User: The target is a polyhydroxyalkanoic acid system family protein from Candidatus Accumulibacter.

Target sequence: MSEIIIRRRHDKSLAEARTAAEHMAGELQEEFGLDYAWDGNRMRFKRPGVTGELTLDEKEVSLSIRLGLLLFAVKPAIERAAHRYFDENFPV

Starting antibody Fv, numbered sequentially along each chain: VH: EVQLLESGGGLEQPGGSLRLSCVVSGFTFSDLDLNWVRQAPGKGLEWVAIINDDDTFIYHADSVKGRFTISRDDSKNTLFLQMNNLRAEDTAVYYCTTAPFDLDPGELDFWGQGTLVTVSS VL: DIVMTQSPLSLPVSPGEPASISCRSTQSLVFHGILLLDWYLQKPGQSPQLLIYLASNRASGVPDRFSGSGSGTYFTLKISRVEAEDFGVYYCVQSYNYIYTFGQGTKLEIK

This is the structural model for those sequences.
Amino acid sequence: MSEIIIRRRHDKSLAEARTAAEHMAGELQEEFGLDYAWDGNRMRFKRPGVTGELTLDEKEVSLSIRLGLLLFAVKPAIERAAHRYFDENFPV
Amino acid sequence: EVQLLESGGGLEQPGGSLRLSCVVSGFTFSDLDLNWVRQAPGKGLEWVAIINDDDTFIYHADSVKGRFTISRDDSKNTLFLQMNNLRAEDTAVYYCTTAPFDLDPGELDFWGQGTLVTVSS
Amino acid sequence: DIVMTQSPLSLPVSPGEPASISCRSTQSLVFHGILLLDWYLQKPGQSPQLLIYLASNRASGVPDRFSGSGSGTYFTLKISRVEAEDFGVYYCVQSYNYIYTFGQGTKLEIK
Repeated sequence: MSEIIIRRRHDKSLAEARTAAEHMAGELQEEFGLDYAWDGNRMRFKRPGVTGELTLDEKEVSLSIRLGLLLFAVKPAIERAAHRYFDENFPV
Repeated sequence: EVQLLESGGGLEQPGGSLRLSCVVSGFTFSDLDLNWVRQAPGKGLEWVAIINDDDTFIYHADSVKGRFTISRDDSKNTLFLQMNNLRAEDTAVYYCTTAPFDLDPGELDFWGQGTLVTVSS
Repeated sequence: DIVMTQSPLSLPVSPGEPASISCRSTQSLVFHGILLLDWYLQKPGQSPQLLIYLASNRASGVPDRFSGSGSGTYFTLKISRVEAEDFGVYYCVQSYNYIYTFGQGTKLEIK
């Protein structure tokens, strides 16, 4: 099992943070085919062999992506993209 | 031991309805992505629908979309397929399966024995 | 939907002979270097069972006479020496997206 975890504080309103999360989800969908759905303040990502979760509150955003064992070769690409999209949408 | 047991098949008229059930034992049901796959007599396999472990992702094949609904009840360890507006081409053996379309095949390639649905006038 | 086309649809073989089955997809099944194509065997009167995953990996308990290979849209399953327990119907299936699709099946049968 492989896991990518990114956590960051943000200064956006919750509405702005949701919009940024949706933009990031769109980028992940284009590059890796991850579908997303909201469940309250939690966004879930899914495709065959990859699951993920983004959680939002007023102060923080965190992203967790889990890869099936047989997709370990894809991990560096997803991790690099996740960090890039996270930095673009939730800048320090 | 993991077991999947389908039920609810039978004979129905075109336009009718049936509900299939699949009871799962020997594994933590709430951890499973679950599928229906069907096979018409003498024909090949056709995937019908999937529901993920927490109901956030549900997909149906185009051939059944709008007529069939996959659902689950974790308190009963049971997967369902509600089949409305049945057609003759829906005649098949219906399997429930954990088949590892999610790329973790060593743990999750379990199939039921199937339940027969026959749709004829 | 991604359409999977198998060839041949029927393959008569004598025990001890090799067999080869192909599967073609209408789009690439490559996901960042991984081939998202599986093979199943359905023996007479049984439910399907996983044989090969990710184009070339044998499932647990599958003998090494089975091998899989492929490129982005064309995949091959080979049996080096067919044995009595190998007869049945072979299916490829793509797992590139959630609308999973099977090939039509190849019936491996006694010549």

Reply: All structures and binding effects here are computed predictions, untested by experiment.

User: In the first trial, how is the thermodynamic favourability of binding affected by heavy-chain phenylalanine 57 to tyrosine and leucine 103 to threonine, with light-chain isoleucine 34 to glutamate?

Reply: It is predicted to fall sharply. In the starting design, which remains the parent, heavy-chain Phe57 lies across target strand residues Asp35 to Ala37 and Arg44 to Lys46. Heavy-chain Leu103 grazes target Leu70, and light-chain Ile34 meets target Leu71. Added polarity may disrupt this packing, but the variant cannot be placed reliably, leaving the cause uncertain.

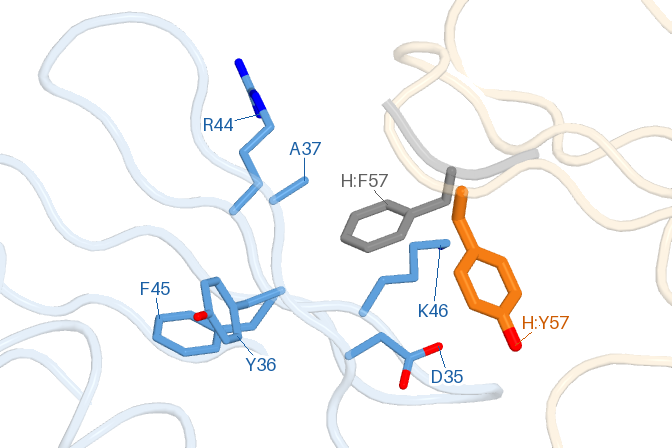
Heavy-chain phenylalanine 57 (gray) to tyrosine (orange), overlaid on the parent's pose beside target Tyr36 and Phe45 (blue). The close-ups each come from a single predicted structure, whose polar contacts are dashed; some don't hold up in repeat predictions, and the text doesn't count them.

User: What happens to binding with heavy-chain threonine 56 to isoleucine and glycine 106 to serine?

Reply: Predicted binding improves, making this the parent. Ile56 keeps threonine's contact with target Arg44 and adds Asp39, while heavy-chain Leu103 reaches target Met1. Position 106 has no steady contact either way. Extra packing may explain the gain, though neither replacement is isolated.

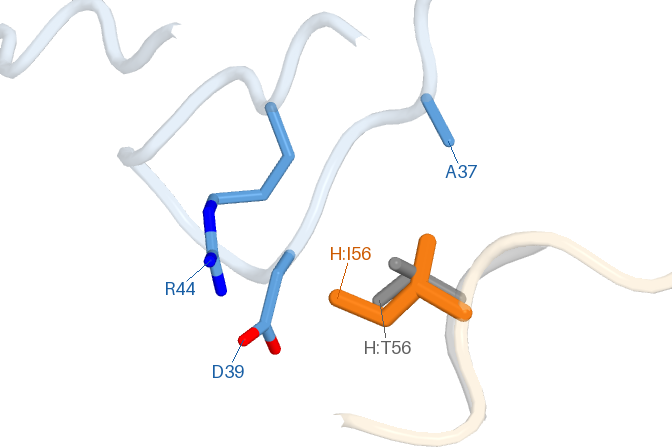
Heavy-chain threonine 56 to isoleucine, with target Ala37, Asp39 and Arg44.

User: Is the binder worse than the parent after heavy-chain asparagine 52 to serine, aspartate 53 to glycine and aspartate 54 to isoleucine?

Reply: No, modelled binding is about the same, and the parent stays. Positions 52 and 53 loosen contact with target Lys46, position 54 loses its salt bridge to target Arg44, and heavy-chain Leu103 leaves target Met1 and Gly49. These losses do not explain the unchanged outcome.

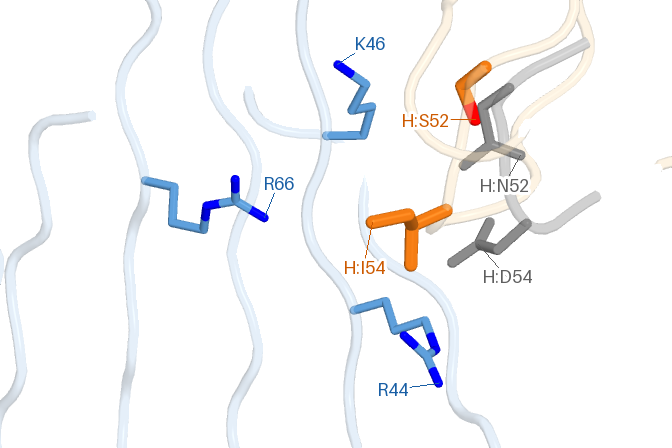
Heavy-chain aspartate 54 to isoleucine and asparagine 52 to serine, with target Arg44, Lys46 and Arg66.

User: Is light-chain tyrosine 96 to tryptophan tolerated without loss of affinity?

Reply: Yes, with predicted affinity essentially unchanged, so the parent stays. Both residues hydrogen-bond to target Arg47 through their backbone, which may make the ring's identity unimportant.

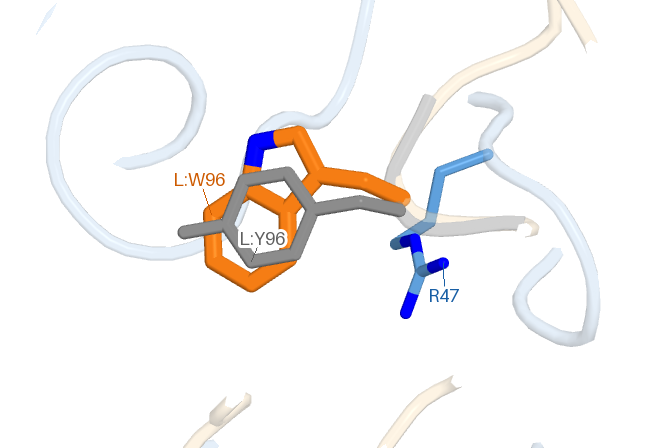
Light-chain tyrosine 96 to tryptophan, with target Arg47.

User: Say whether heavy-chain asparagine 52 to aspartate and aspartate 102 to phenylalanine, with light-chain tyrosine 96 to tryptophan, hurt or help binding.

Reply: They are predicted to help, and all three enter the parent. Heavy-chain Asp52 adds a salt bridge to its packing against target Lys46, and neighbouring Asp53 forms one too. Where heavy-chain Asp102 had no steady contact, phenylalanine meets target Pro48, Gly49 and Leu71, with backbone hydrogen bonds to Leu69 and Leu70. Light-chain Trp96 keeps its backbone bond, while heavy-chain Ile56 leaves target Asp39. Charge pairing and nonpolar packing could both contribute.

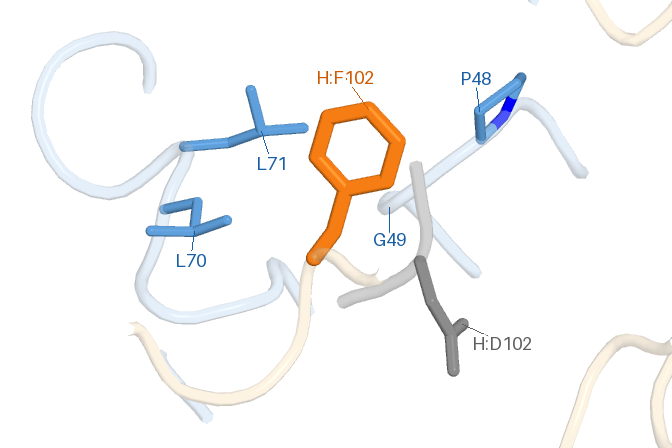
Heavy-chain aspartate 102 to phenylalanine, the old binder overlaid on the new pose, with target Pro48, Gly49, Leu70 and Leu71.

User: Does light-chain tyrosine 98 to aspartate enhance affinity over the parent?

Reply: No, predicted affinity is diminished. Tyr98 rests against target Lys46, Arg47 and Pro48 and hydrogen-bonds to Arg47's backbone. Aspartate gives this up and sits near target Asp35, probably repelling it.

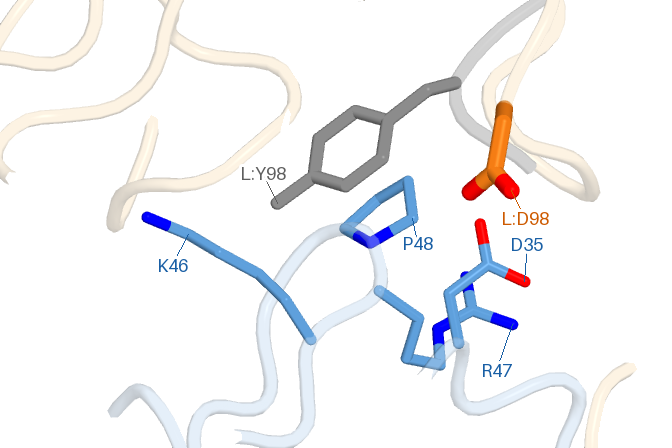
Light-chain tyrosine 98 to aspartate, with target Asp35, Lys46, Arg47 and Pro48.

User: How does heavy-chain aspartate 54 to leucine affect the favourability of binding?

Reply: It is predicted to be largely unaffected, so the parent stays. Packing against target Arg44 replaces the salt bridge, perhaps compensating for it. Heavy-chain Asp52 also loses its bridge to target Lys46.

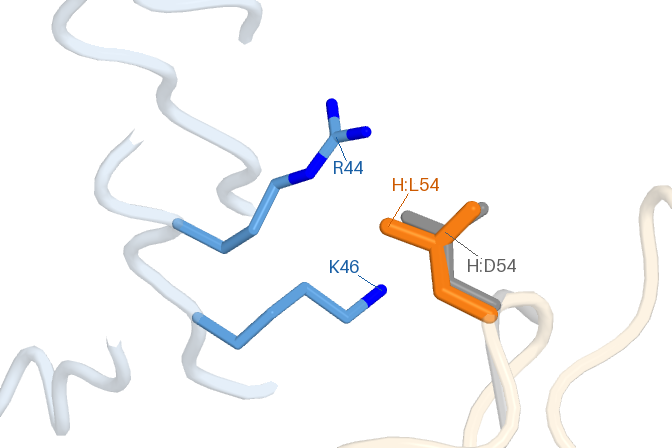
Heavy-chain aspartate 54 to leucine, with target Arg44 and Lys46.

User: What happens with heavy-chain aspartate 53 to isoleucine and phenylalanine 57 to isoleucine?

Reply: Predicted binding gets much weaker. Position 53 loses its salt bridge to target Lys46, and position 57 retains only Lys46 of its broad strand contacts. Light-chain Ser95 and Tyr100 lose target Arg47 and Pro48, respectively, although light-chain Phe31 gains target Leu71. A branched side chain may cover the strands poorly, but the lost charge could also matter.

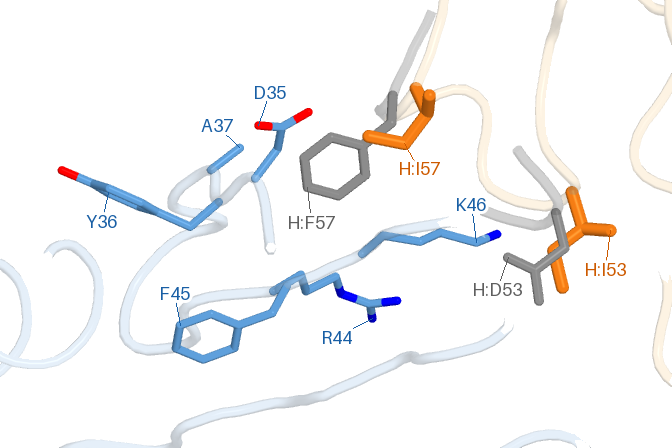
Heavy-chain phenylalanine 57 and aspartate 53 to isoleucine, with target Tyr36, Phe45 and Lys46.

User: Is the binder worse after heavy-chain phenylalanine 57 to serine and light-chain serine 95 to threonine?

Reply: Yes, it is expected to bind worse. Ser57 only brushes target Asp35 and Lys46, Thr95 loses the backbone hydrogen bond to target Arg47, and heavy-chain Asp52 loses its salt bridge. This again suggests the ring matters, without isolating it.

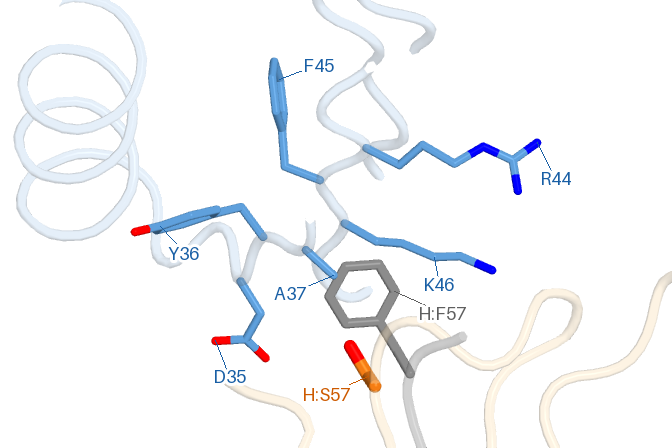
Heavy-chain phenylalanine 57 to serine, with target Asp35, Tyr36 and Lys46.

User: Is light-chain isoleucine 34 to phenylalanine tolerated?

Reply: No, predicted affinity drops. The ring keeps target Leu71, Ala73 and Val74 and adds Leu70, and heavy-chain Ile56 regains target Asp39. However, light-chain Ser95 and Tyr100 lose target Arg47 and Pro48, suggesting that the bulk shifts the interface.

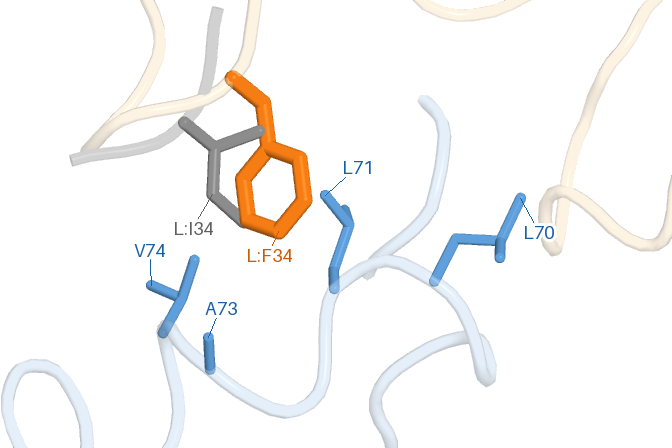
Light-chain isoleucine 34 to phenylalanine, with target Leu70, Leu71, Ala73 and Val74.

User: Do heavy-chain phenylalanine 102 to tryptophan and light-chain isoleucine 34 to valine hurt or help?

Reply: Neither, in the predictions, so the parent stays. Trp102 gives up phenylalanine's packing and backbone bonds and only grazes target Leu70, while Val34 retains just target Val74. The contacts do not explain why this costs so little.

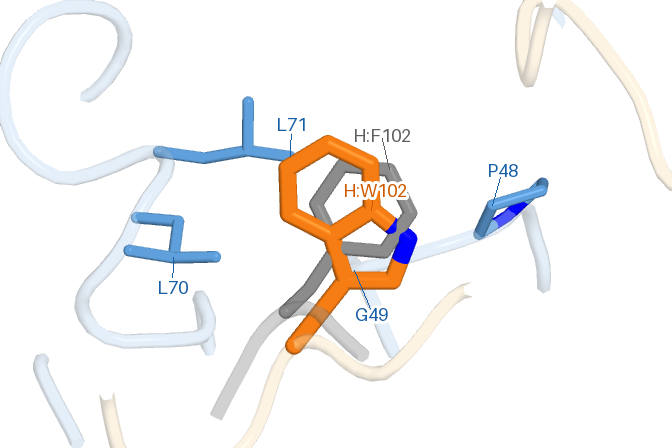
Heavy-chain phenylalanine 102 to tryptophan, with target Pro48, Gly49, Leu70 and Leu71.

User: Does heavy-chain aspartate 52 to serine enhance affinity?

Reply: No, computed affinity is comparable, and aspartate stays. Serine still touches target Lys46 without the salt bridge, which may be dispensable because heavy-chain Asp33 and Asp53 also pair with that lysine.

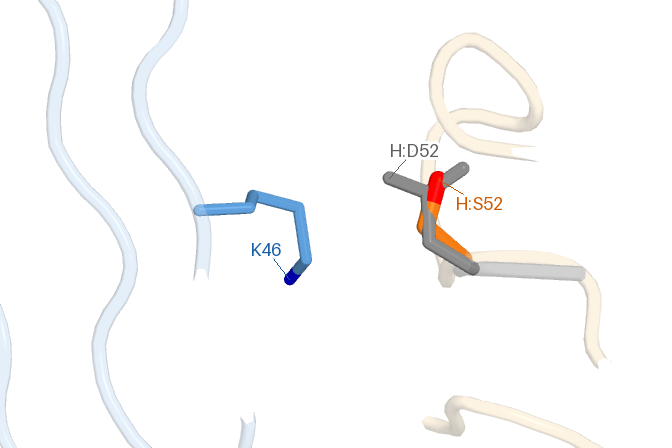
Heavy-chain aspartate 52 to serine, with target Lys46.

User: How is binding favourability affected by light-chain phenylalanine 31 to tyrosine, tyrosine 98 to isoleucine and tyrosine 100 to proline?

Reply: It is predicted to stay about level, leaving the parent in place. Tyr31 keeps target Phe32, Arg47 and Val74, adding Leu71 and a hydrogen bond to target Phe32's backbone. Ile98 loses tyrosine's hydrogen bond but contacts target Asp35, Arg47 and Pro48, while Pro100 leaves Pro48. Gains and losses may cancel.

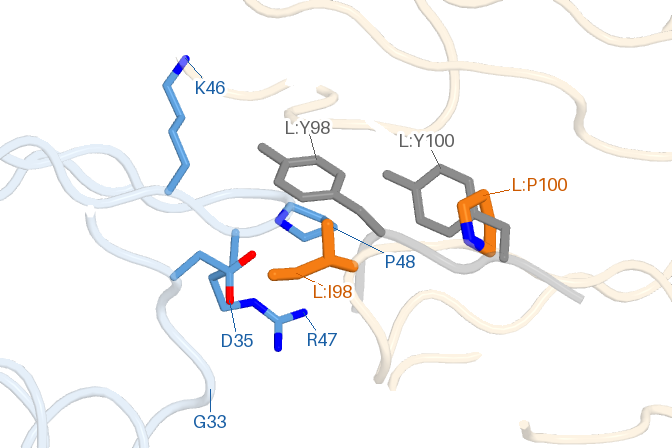
Light-chain tyrosine 98 to isoleucine and tyrosine 100 to proline, with target Asp35, Arg47 and Pro48.

User: What happens if we go with light-chain histidine 32 to phenylalanine?

Reply: Predicted binding improves, and this becomes the parent. Phenylalanine loses histidine's packing and hydrogen bond with target Glu31, keeps target Phe32 and Val74, and reaches Ala77, Ile78 and Ala81. That nonpolar helix surface probably suits a hydrophobic ring. Light-chain Phe31 also trades target Val74 for Val50 and Leu71, and light-chain Trp96 meets target Phe32.

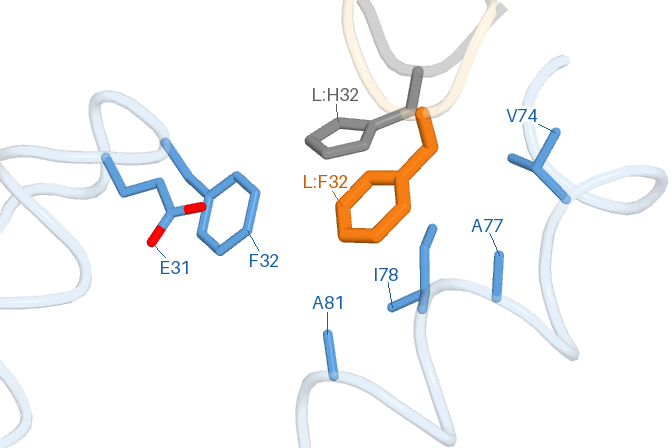
Light-chain histidine 32 to phenylalanine, with target Glu31, Phe32, Ala77, Ile78 and Ala81.

User: Is the binder worse after light-chain phenylalanine 31 to leucine?

Reply: Yes, modelled binding is weaker. Leucine keeps target Phe32 and Arg47 but loses Val50 and Leu71, apparently lacking the ring's reach.

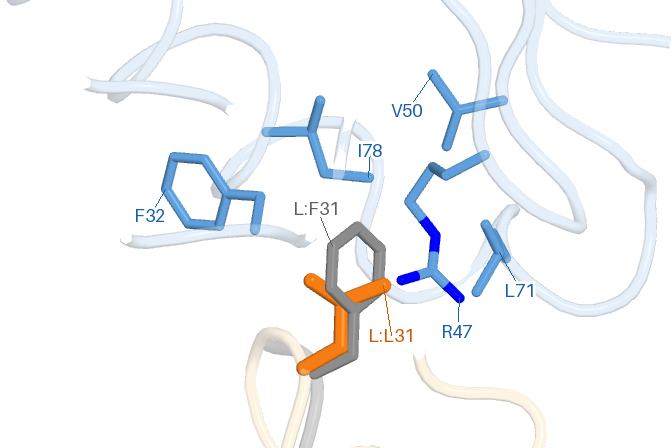
Light-chain phenylalanine 31 to leucine, with target Phe32, Arg47, Val50 and Leu71.

User: Are light-chain phenylalanine 32 to tyrosine and tyrosine 100 to glycine tolerated?

Reply: No, predicted affinity falls. Tyr32 hydrogen-bonds to target Glu31 but loses Ala81, and Gly100 leaves target Pro48. Heavy-chain Phe102 loses target Pro48, Gly49 and its bond to Leu69, though heavy-chain Leu103 picks up Gly49. Either replacement could be responsible.

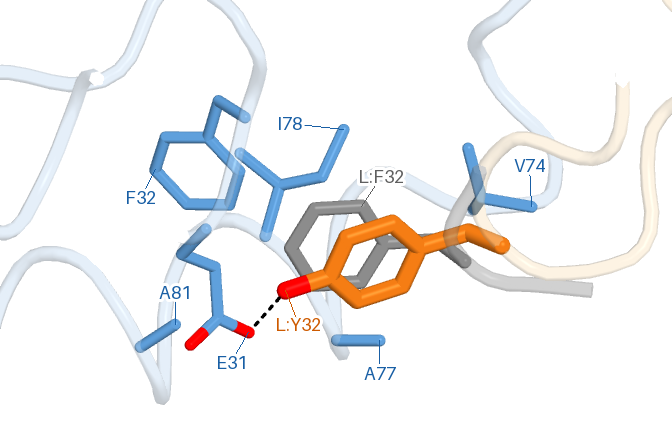
Light-chain phenylalanine 32 to tyrosine, with target Glu31, Phe32, Ile78 and Ala81.

User: Which design is best overall, and what does this target want?

Reply: The best design, predicted to bind far better than the start, is: VH: EVQLLESGGGLEQPGGSLRLSCVVSGFTFSDLDLNWVRQAPGKGLEWVAIIDDDDIFIYHADSVKGRFTISRDDSKNTLFLQMNNLRAEDTAVYYCTTAPFFLDPSELDFWGQGTLVTVSS VL: DIVMTQSPLSLPVSPGEPASISCRSTQSLVFFGILLLDWYLQKPGQSPQLLIYLASNRASGVPDRFSGSGSGTYFTLKISRVEAEDFGVYYCVQSWNYIYTFGQGTKLEIK

It carries heavy-chain Asp52, Ile56, Phe102 and Ser106 with light-chain Phe32 and Trp96, and its interface is confidently modelled.

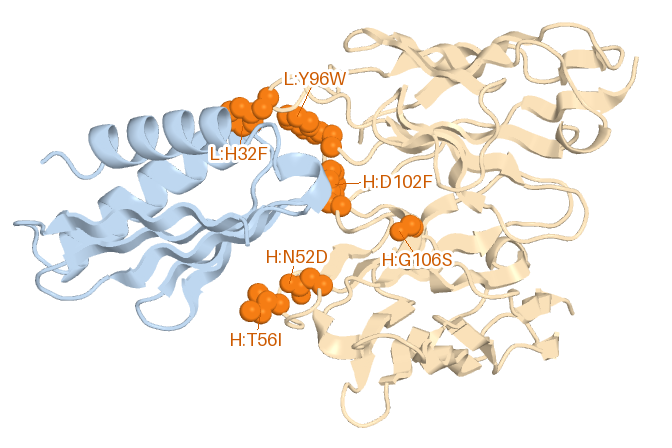
The final complex, with the target pale blue, the binder pale orange and changed side chains as orange spheres.

The predictions favour hydrophobic rings at light-chain 31 and 32, against target Phe32 and the nonpolar surface around Leu71 and Ile78. They also favour heavy-chain Phe57 across the strands, though it only changes alongside other residues, and light-chain Tyr98 against target Arg47 and Pro48. Heavy-chain aspartates suit target Arg44 and Lys46, but those at 52 and 54 are individually dispensable. Heavy-chain 102 appears to accept either phenylalanine or tryptophan near target Leu70.

In the light chain, the predictions argue against negative charge at 98, a bulky ring at 34 and shrinking 31 to leucine. Every combination that removes heavy-chain Phe57 also fares worse.